Interviewer: The target is a CENP-V/GFA domain-containing protein from a Planctomycetota bacterium.

Target sequence: MRVVEGGCSCGAVRFRLQGEVRFVAICHCDNCRRAHGAGGVEWAGYQEEQLEMLAGDSAGALEGPALRSWETPTAARRSFCGQCGSPLFFRSPRWAGEVHVAVAALDGDPGQAPGARVYADRPPAWLPVPEDGLPRRGGEDGVSPL

Starting binder: NKELKKILKELRKIYKILYKLVKEAKENGDKEAELLYKRYFYRTYYYMYYTKKALGINPDDDDDDFDYKQAMVDVGDDDDGPGGSRLQFFDQ

In silico complex, binder last:
């Protein structure tokens, strides 16, 4: 069984992912851009049962003295380290039961290369989506074939 | 559990009401109401999901003809994410 650890820059938040990653994708949506300060954000998708918190939360609540979250207008939650600011997790009612983990926060290879670029049809003009052969997805739901 | 089944039944009613309220607010141009109803609409879906899970029911199984997932697509959102389980069906 594959095991990958990860955490924030300062070490106050640590976690472990058990089993195979379900998907890897690069998100180009506005909220990911702003939350991470990046033109695209690589995410590894897991079932929530695959995530084990090692430090920084309160008893599996995905919230604690170091691990902080904010709720978006559509009840998604973006989790980050409250000490160093590292963005770490994304959860949404659209993907209930899943936790999406910033690949940049992992200490090792999740075991899959990115399979698609999502929210890829409406980037800001100054942040074009790279032309690298990955399938592009978009539309109203952000993930429909283009 | 009879209590959880009762809760689930009420949550489904609330979800359908919120769906209509979001659509009406959108048609009326009432952005403040639209945002408020969207938030509760999506929260209600979470409550339904975890209630079904606690009952041992497949979260995608429902006992009526309403398409709960299509309703989320119809409502739309500005909150983004990596695409979830839908990518698994299309690309691999």
């Amino acid at each position: 069984m594959r095991v990958v650890e990860g955490g924030c820059s300062c070490g106050a938040v640590r976690f472990r992912l058990q089993g195979e990653v379900r998907f890897v994708a690069i998100c180009h949506c506005d909220n990911c851009r702003r939350a991470h300060g990046a033109g695209g954000v690589e995410w590894a998708g897991y079932q929530e049962e695959q995530l084990e918190m090692l430090a920084g939360d309160s008893a599996g609540a995905l919230e604690g003295p170091a691990l902080r979250s904010w709720e978006t207008p559509t009840a998604a939650r973006r989790s980050f380290c409250g000490q160093c600011g590292s963005p770490l997790f994304f959860r949404s009612p659209r993907w209930a039961g899943e936790v999406h983990v910033a690949v940049a926060a992992l200490d090792g290879d999740p075991g899959q290369a990115p399979g698609a670029r999502v929210y890829a049809d409406r980037p800001p003009a100054w942040l074009p989506v790279p032309e690298d052969g990955l399938p592009r997805r978009g539309g109203e739901d952000g993930v429909s074939p283009l | 559990n009879k209590e959880l089944k009762k809760i689930l039944k009420e949550l489904r009613k609330i979800y359908k009401i919120l769906y209509k309220l979001v659509k009406e607010a959108k048609e009326n141009g009432d952005k403040e109401a639209e945002l408020l109803y969207k938030r509760y609409f999506y929260r209600t879906y979470y409550y339904m999901y975890y209630t079904k899970k606690a009952l041992g029911i497949n979260p995608d199984d429902d006992d009526d003809d309403f398409d709960y997932k299509q309703a989320m697509v119809d409502v739309g959102d500005d909150d983004d994410g990596p695409g979830g389980s839908r990518l698994q069906f299309f690309d691999q």

Designer: All structures and outcomes here come from prediction, not from measurement.

Interviewer: What happens with Arg39His and Tyr50Met, both in the binder's second helix?

Designer: The design ranks far worse. In the starting binder, Arg39 forms a salt bridge with target Glu71 and contacts Thr72 and Pro73, while Tyr50 hydrogen-bonds to target Glu48. The variant cannot be placed reliably, so either mutation could be responsible.

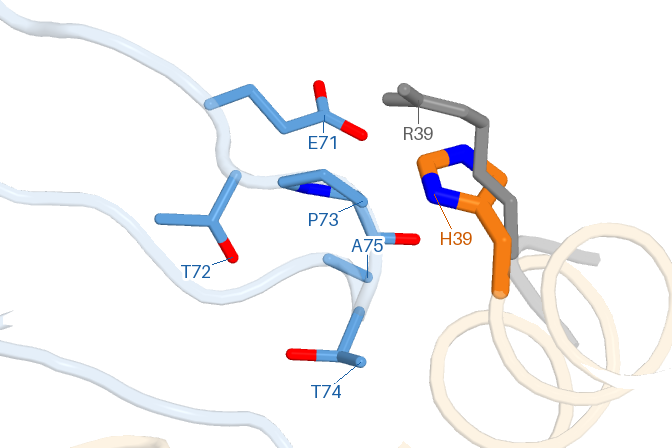
Arg39His near target Glu71, Thr72 and Pro73, with the old side chain gray, the new one orange and target residues blue. Dashes in these pictures mark polar contacts in a single prediction; only those that persist from model to model count as bonds in the text.

Interviewer: And Ser85Ile, in the binder's long loop?

Designer: The ranking stays about level. Serine hydrogen-bonds to target Glu98, whereas isoleucine rests against target Val118 and Val143. Hydrophobic contact may make up for the lost polar bonds. The starting binder remains the incumbent.

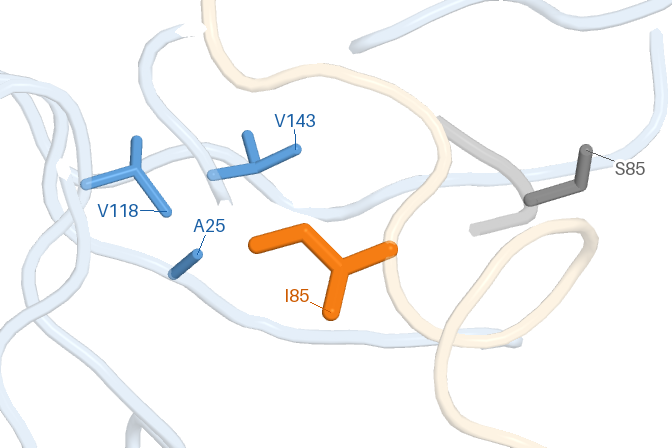
Ser85Ile near target Val118 and Val143, with the old binder overlaid on the new pose.

Interviewer: What about Gly81Asp with Gly84Phe, in the same loop?

Designer: Predicted binding is essentially unchanged. Both glycines only graze the target. Asp81 hydrogen-bonds to target Thr74 and Tyr119, and Phe84 settles among target Phe23, Trp43 and Val118. However, binder Asp80 loses its bond to target Asn31 and binder Lys53 its salt bridge to Glu48, so gains and losses may cancel.

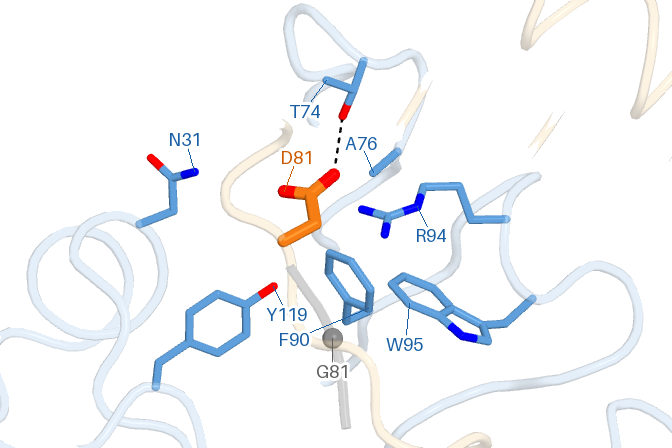
Gly81Asp near target Thr74, Phe90, Trp95 and Tyr119, with the old binder overlaid on the new pose.

Interviewer: How do Tyr46Ser and Tyr50Glu fare in the second helix?

Designer: They are predicted to weaken binding greatly. Tyr46 lies against target Ser92, Pro93 and Ala96, a surface that serine is probably too small to cover. Glu50 could put a negative charge beside target Glu48, where tyrosine offers a hydrogen bond. Both explanations are inferences, as no dependable pose emerges.

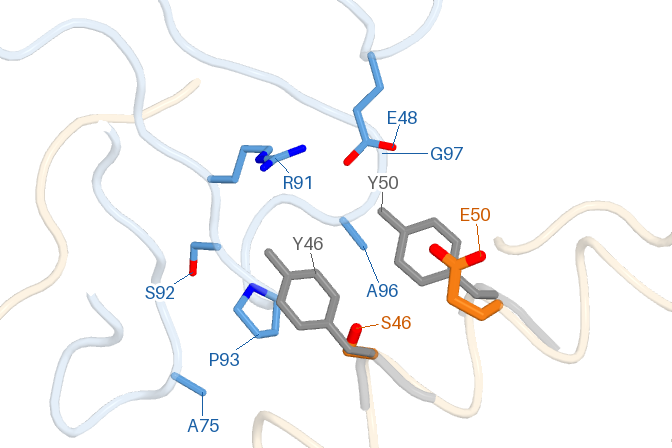
Tyr46Ser and Tyr50Glu near target Glu48, Ser92, Pro93 and Ala96.

Interviewer: What of Leu35Arg in that helix, together with Gly81Pro in the loop?

Designer: This design ranks better and becomes the incumbent. Both leucine and arginine merely brush target Pro73. Proline, unlike glycine, nestles against target Cys27, Cys32, Trp43 and Phe90, and its backbone hydrogen-bonds to Trp95. Binder Asp79 also gains a salt bridge to target Arg122. A rigid, nonpolar ring plausibly suits this pocket, though the paired design cannot assign credit.

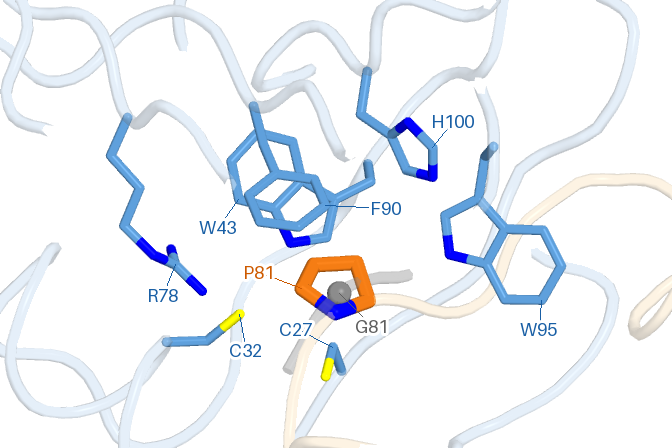
Gly81Pro among target Cys27, Cys32, Trp43, Phe90 and Trp95.

Interviewer: Suppose the second helix takes Arg39Leu and Tyr45Phe.

Designer: The ranking hardly moves, and the incumbent stays. Leu39 gives up arginine's bonds to target Glu71 and Thr72 but lies against Pro73 and Ala75. Phe45 meets target Pro93 more closely than tyrosine does. The salt bridge at position 39 appears dispensable here.

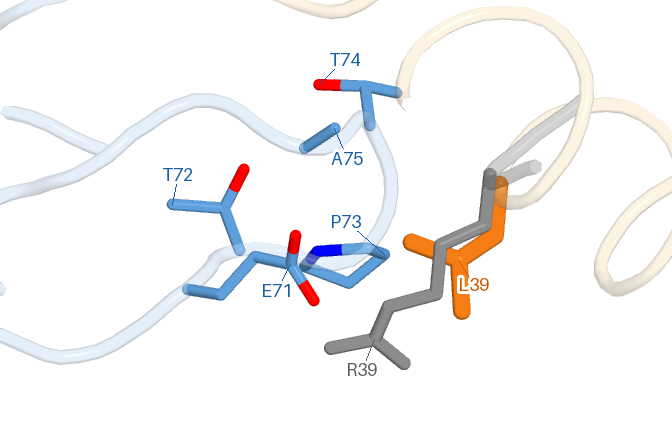
Arg39Leu near target Glu71, Pro73 and Ala75.

Interviewer: What do the loop mutations Gly76Gln and Asp79His do?

Designer: Predicted binding weakens sharply. Position 76 only skims target Arg94 before and after. His79 keeps the backbone bond to target Asn31 but loses contact with Tyr119, and a hydrogen bond replaces the salt bridge to Arg122. Binder Asp77 also loses its salt bridge to target Arg94. Poorer charge pairing may matter, as may losing glycine's flexibility.

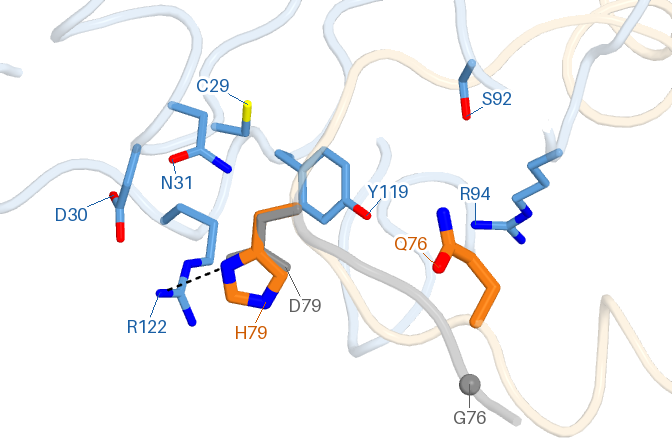
Asp79His and Gly76Gln near target Asn31, Arg94, Tyr119 and Arg122.

Interviewer: And Tyr50Asn with Asp79Tyr?

Designer: That pair ranks far below the incumbent. It removes the helix tyrosine that meets target Glu48 and the loop charge that pairs with target Arg122. With no trustworthy pose for the variant, the two effects cannot be separated.

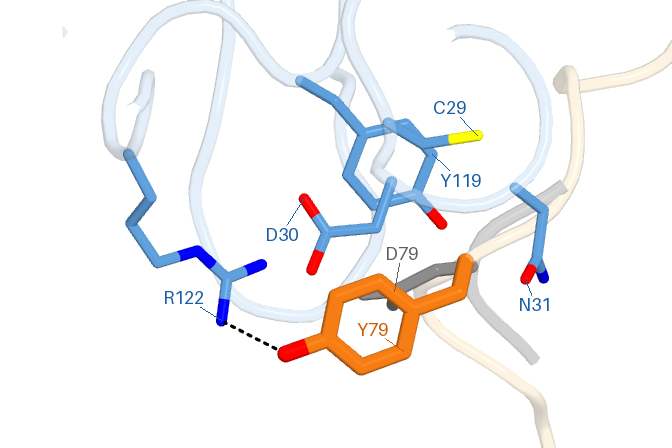
Asp79Tyr near target Asn31, Tyr119 and Arg122.

Interviewer: What about Tyr49Gln alone, in the second helix?

Designer: It is predicted to weaken binding severely. Tyr49 lies over target Ala96 and Gly97, whose minimal side chains leave room for a flat ring. Flexible, polar glutamine probably covers that surface poorly, although its placement is too uncertain to show this.

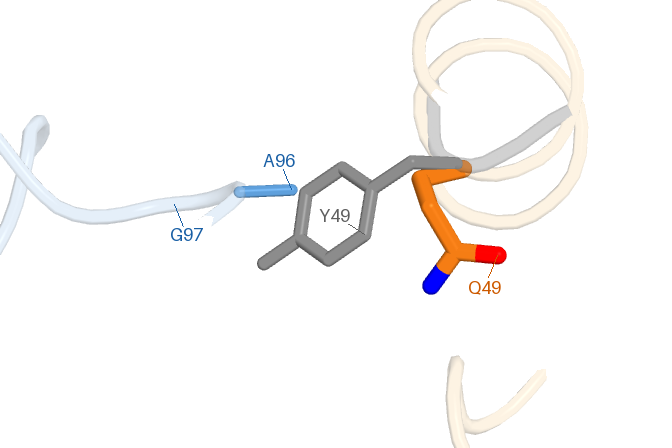
Tyr49Gln near target Ala96 and Gly97, with the variant overlaid on the earlier design's pose.

Interviewer: Does Arg86Lys in the loop make a difference?

Designer: Very little, by the ranking. Arginine leans on target Trp95 but sits near the like-charged Arg94. Lysine keeps the Trp95 contact, reaches Val143 and forms a salt bridge with Asp141. Either long, positive side chain seems acceptable, and the incumbent keeps arginine.

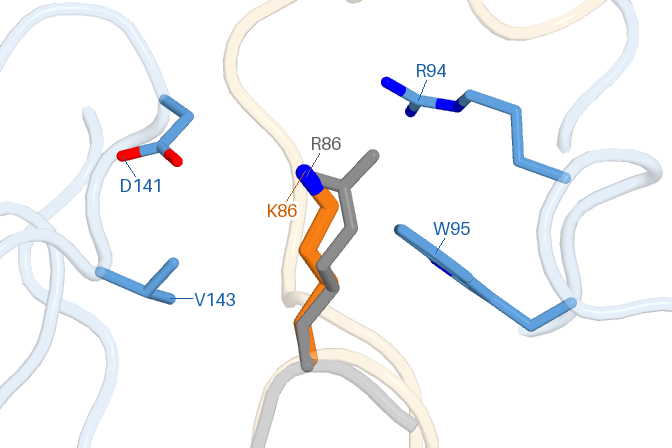
Arg86Lys near target Arg94, Trp95, Asp141 and Val143.

Interviewer: How about Asp80Leu, also in the loop?

Designer: The design ranks worse. Asp80 pairs with target Arg78 and touches target Phe90, while leucine contacts target Cys29 and Tyr119 instead. The pose shifts, and binder Asp78 loses its hold on target Thr74. The charge pair may help position the loop in a way that hydrophobic contact cannot.

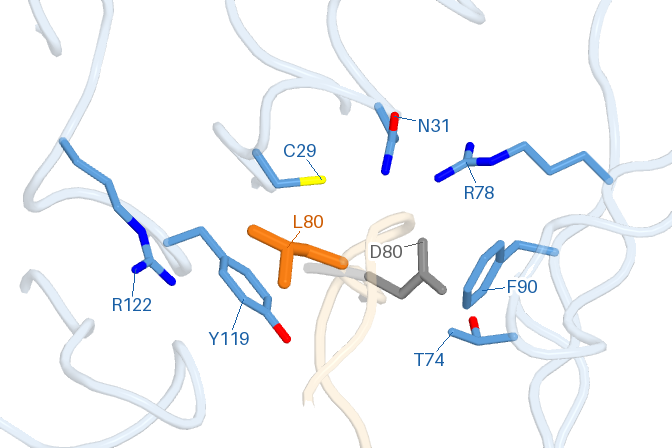
Asp80Leu near target Cys29, Arg78, Phe90 and Tyr119.

Interviewer: Back in the second helix, what does Arg39Trp do?

Designer: It ranks about the same, so it is not carried forward. Tryptophan exchanges arginine's contacts with target Glu71, Thr72 and Pro73 for one with Ala75. Binder Tyr46 loses its bond to target Ser92, while binder Met72 gains a backbone bond to Arg94. As with leucine, position 39 seems to manage without a charge.

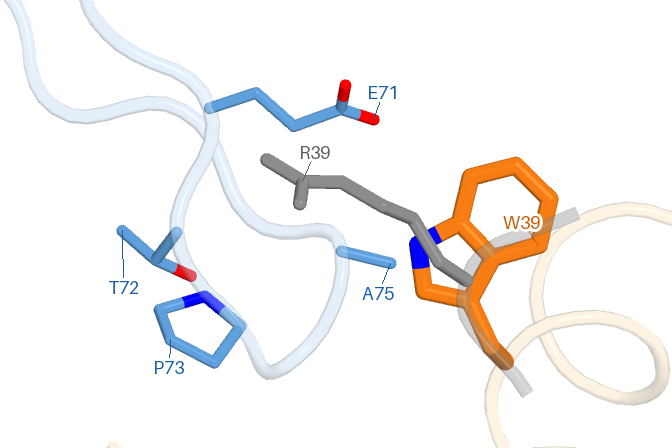
Arg39Trp near target Glu71, Pro73 and Ala75.

Interviewer: And Tyr46Thr by itself?

Designer: Binding is predicted to weaken. Tyrosine spans target Ser92, Pro93 and Ala96 and hydrogen-bonds to the Ser92 backbone, but threonine scarcely reaches Pro93. Along with the earlier design containing Ser46, this suggests the position needs a large side chain.

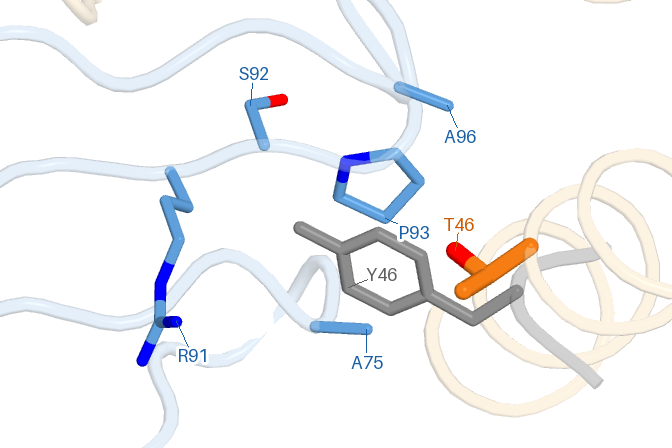
Tyr46Thr near target Ser92, Pro93 and Ala96.

Interviewer: What comes of Met72Tyr in the third helix with Asp79Ser in the loop?

Designer: A much worse ranking. In the incumbent, Met72 rests against target Arg94 and Asp79 pairs with target Arg122. The variant has no reliable pose. Histidine, tyrosine and serine at 79 all appear in poorly ranked designs, which points to the acid's value, but each comes with another mutation.

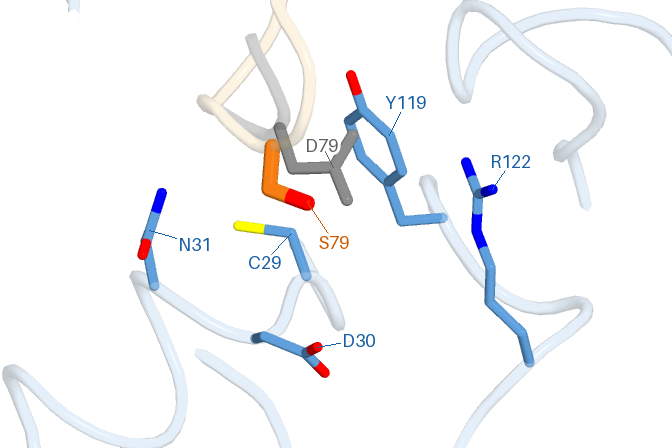
Asp79Ser near target Asn31, Tyr119 and Arg122.

Interviewer: What about Arg43Tyr in the second helix and Phe90Gln near the binder's C-terminus?

Designer: Together they are predicted to strengthen binding, and this becomes the incumbent. Position 43 trades a salt bridge with target Glu71 for ring contact with Pro93. Nearby, binder Tyr42 gains a hydrogen bond to target Arg94, and binder Tyr45 settles against Arg94 and Ala96. Binder Phe90 touches target Ala116, Val118, Arg137 and Val143, whereas glutamine finds no lasting partner. Better helix packing may outweigh that loss, but neither mutation is tested alone.

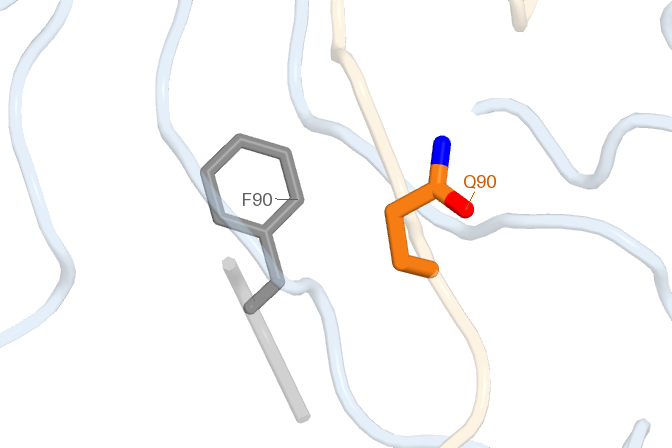
Binder Phe90Gln, with the old binder overlaid on the new pose and no target residue close enough to draw.

Interviewer: How do Asp80Trp and Pro81Tyr fare in the loop?

Designer: They rank far worse. Trp80 still touches target Phe90 and Tyr119 but lacks aspartate's bonds to target Arg78 and Thr74. Tyr81 keeps only target Phe90 from proline's pocket, losing Cys27, Cys32 and Trp43. Binder Tyr42 and Gly76 also lose bonds to target Arg94. Lost charge, added bulk or both may unseat the loop.

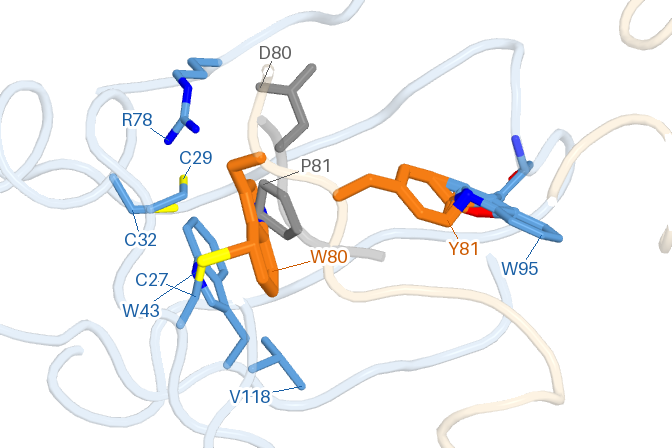
Asp80Trp and Pro81Tyr near target Cys27, Cys32, Trp43 and Arg78.

Interviewer: And Arg35Leu, restoring the original helix residue?

Designer: It ranks better and takes over as the incumbent. Arginine only grazes target Pro73, while leucine now fits against Pro73 and Thr74. Binder Arg39 also gains backbone hydrogen bonds to target Thr72 and Pro73. A nonpolar side chain seems to suit this spot, which suggests that Gly81Pro drove the earlier paired gain, although the surrounding design has since changed.

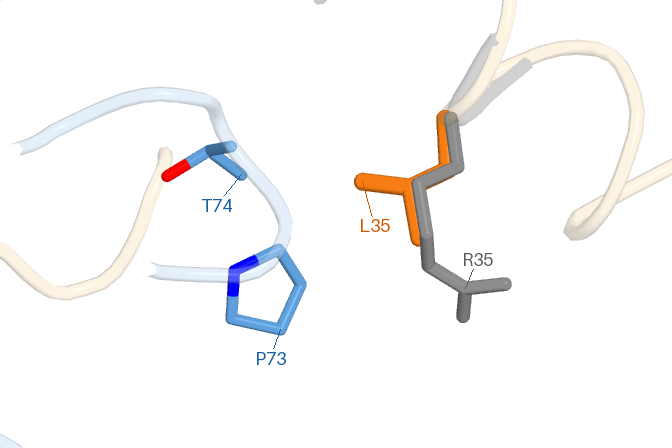
Arg35Leu beside target Pro73 and Thr74.

Interviewer: Which design comes out best overall?

Designer: That one, which carries Arg43Tyr, Gly81Pro and Phe90Gln relative to the start. It ranks far better than the starting binder, and its interface is predicted with confidence.

Final binder: NKELKKILKELRKIYKILYKLVKEAKENGDKEAELLYKRYFYYTYYYMYYTKKALGINPDDDDDDFDYKQAMVDVGDDDDPPGGSRLQFQDQ

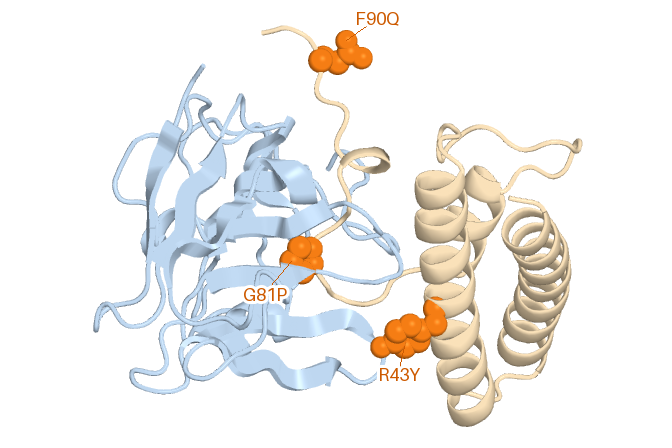
The final complex, with the target pale blue, the binder pale orange and side chains that differ from the start as orange spheres.

Interviewer: What does this target want from a binder?

Designer: The predictions favor a tyrosine-rich helix face against the target stretch from Pro93 to Gly97. Binder Tyr46 and Tyr49 have the clearest support, with Tyr42, Tyr43 and Tyr45 adding contact. Binder Tyr50 and Lys53 meet target Glu48, and every design replacing Tyr50 ranks far worse, though always with a second mutation. Leucine is favored over arginine at binder position 35, beside target Pro73.

In the binder's loop, the predictions favor proline at 81 for the pocket around target Trp43, preceded by acids: Asp80 for target Arg78 and, less certainly, Asp79 for target Arg122. Binder positions 39, 85 and 86 tolerate the single substitutions tried. They disfavor replacing Tyr46 or Tyr49 with smaller polar residues, neutralizing those loop acids, or putting bulky rings at 80 and 81 together.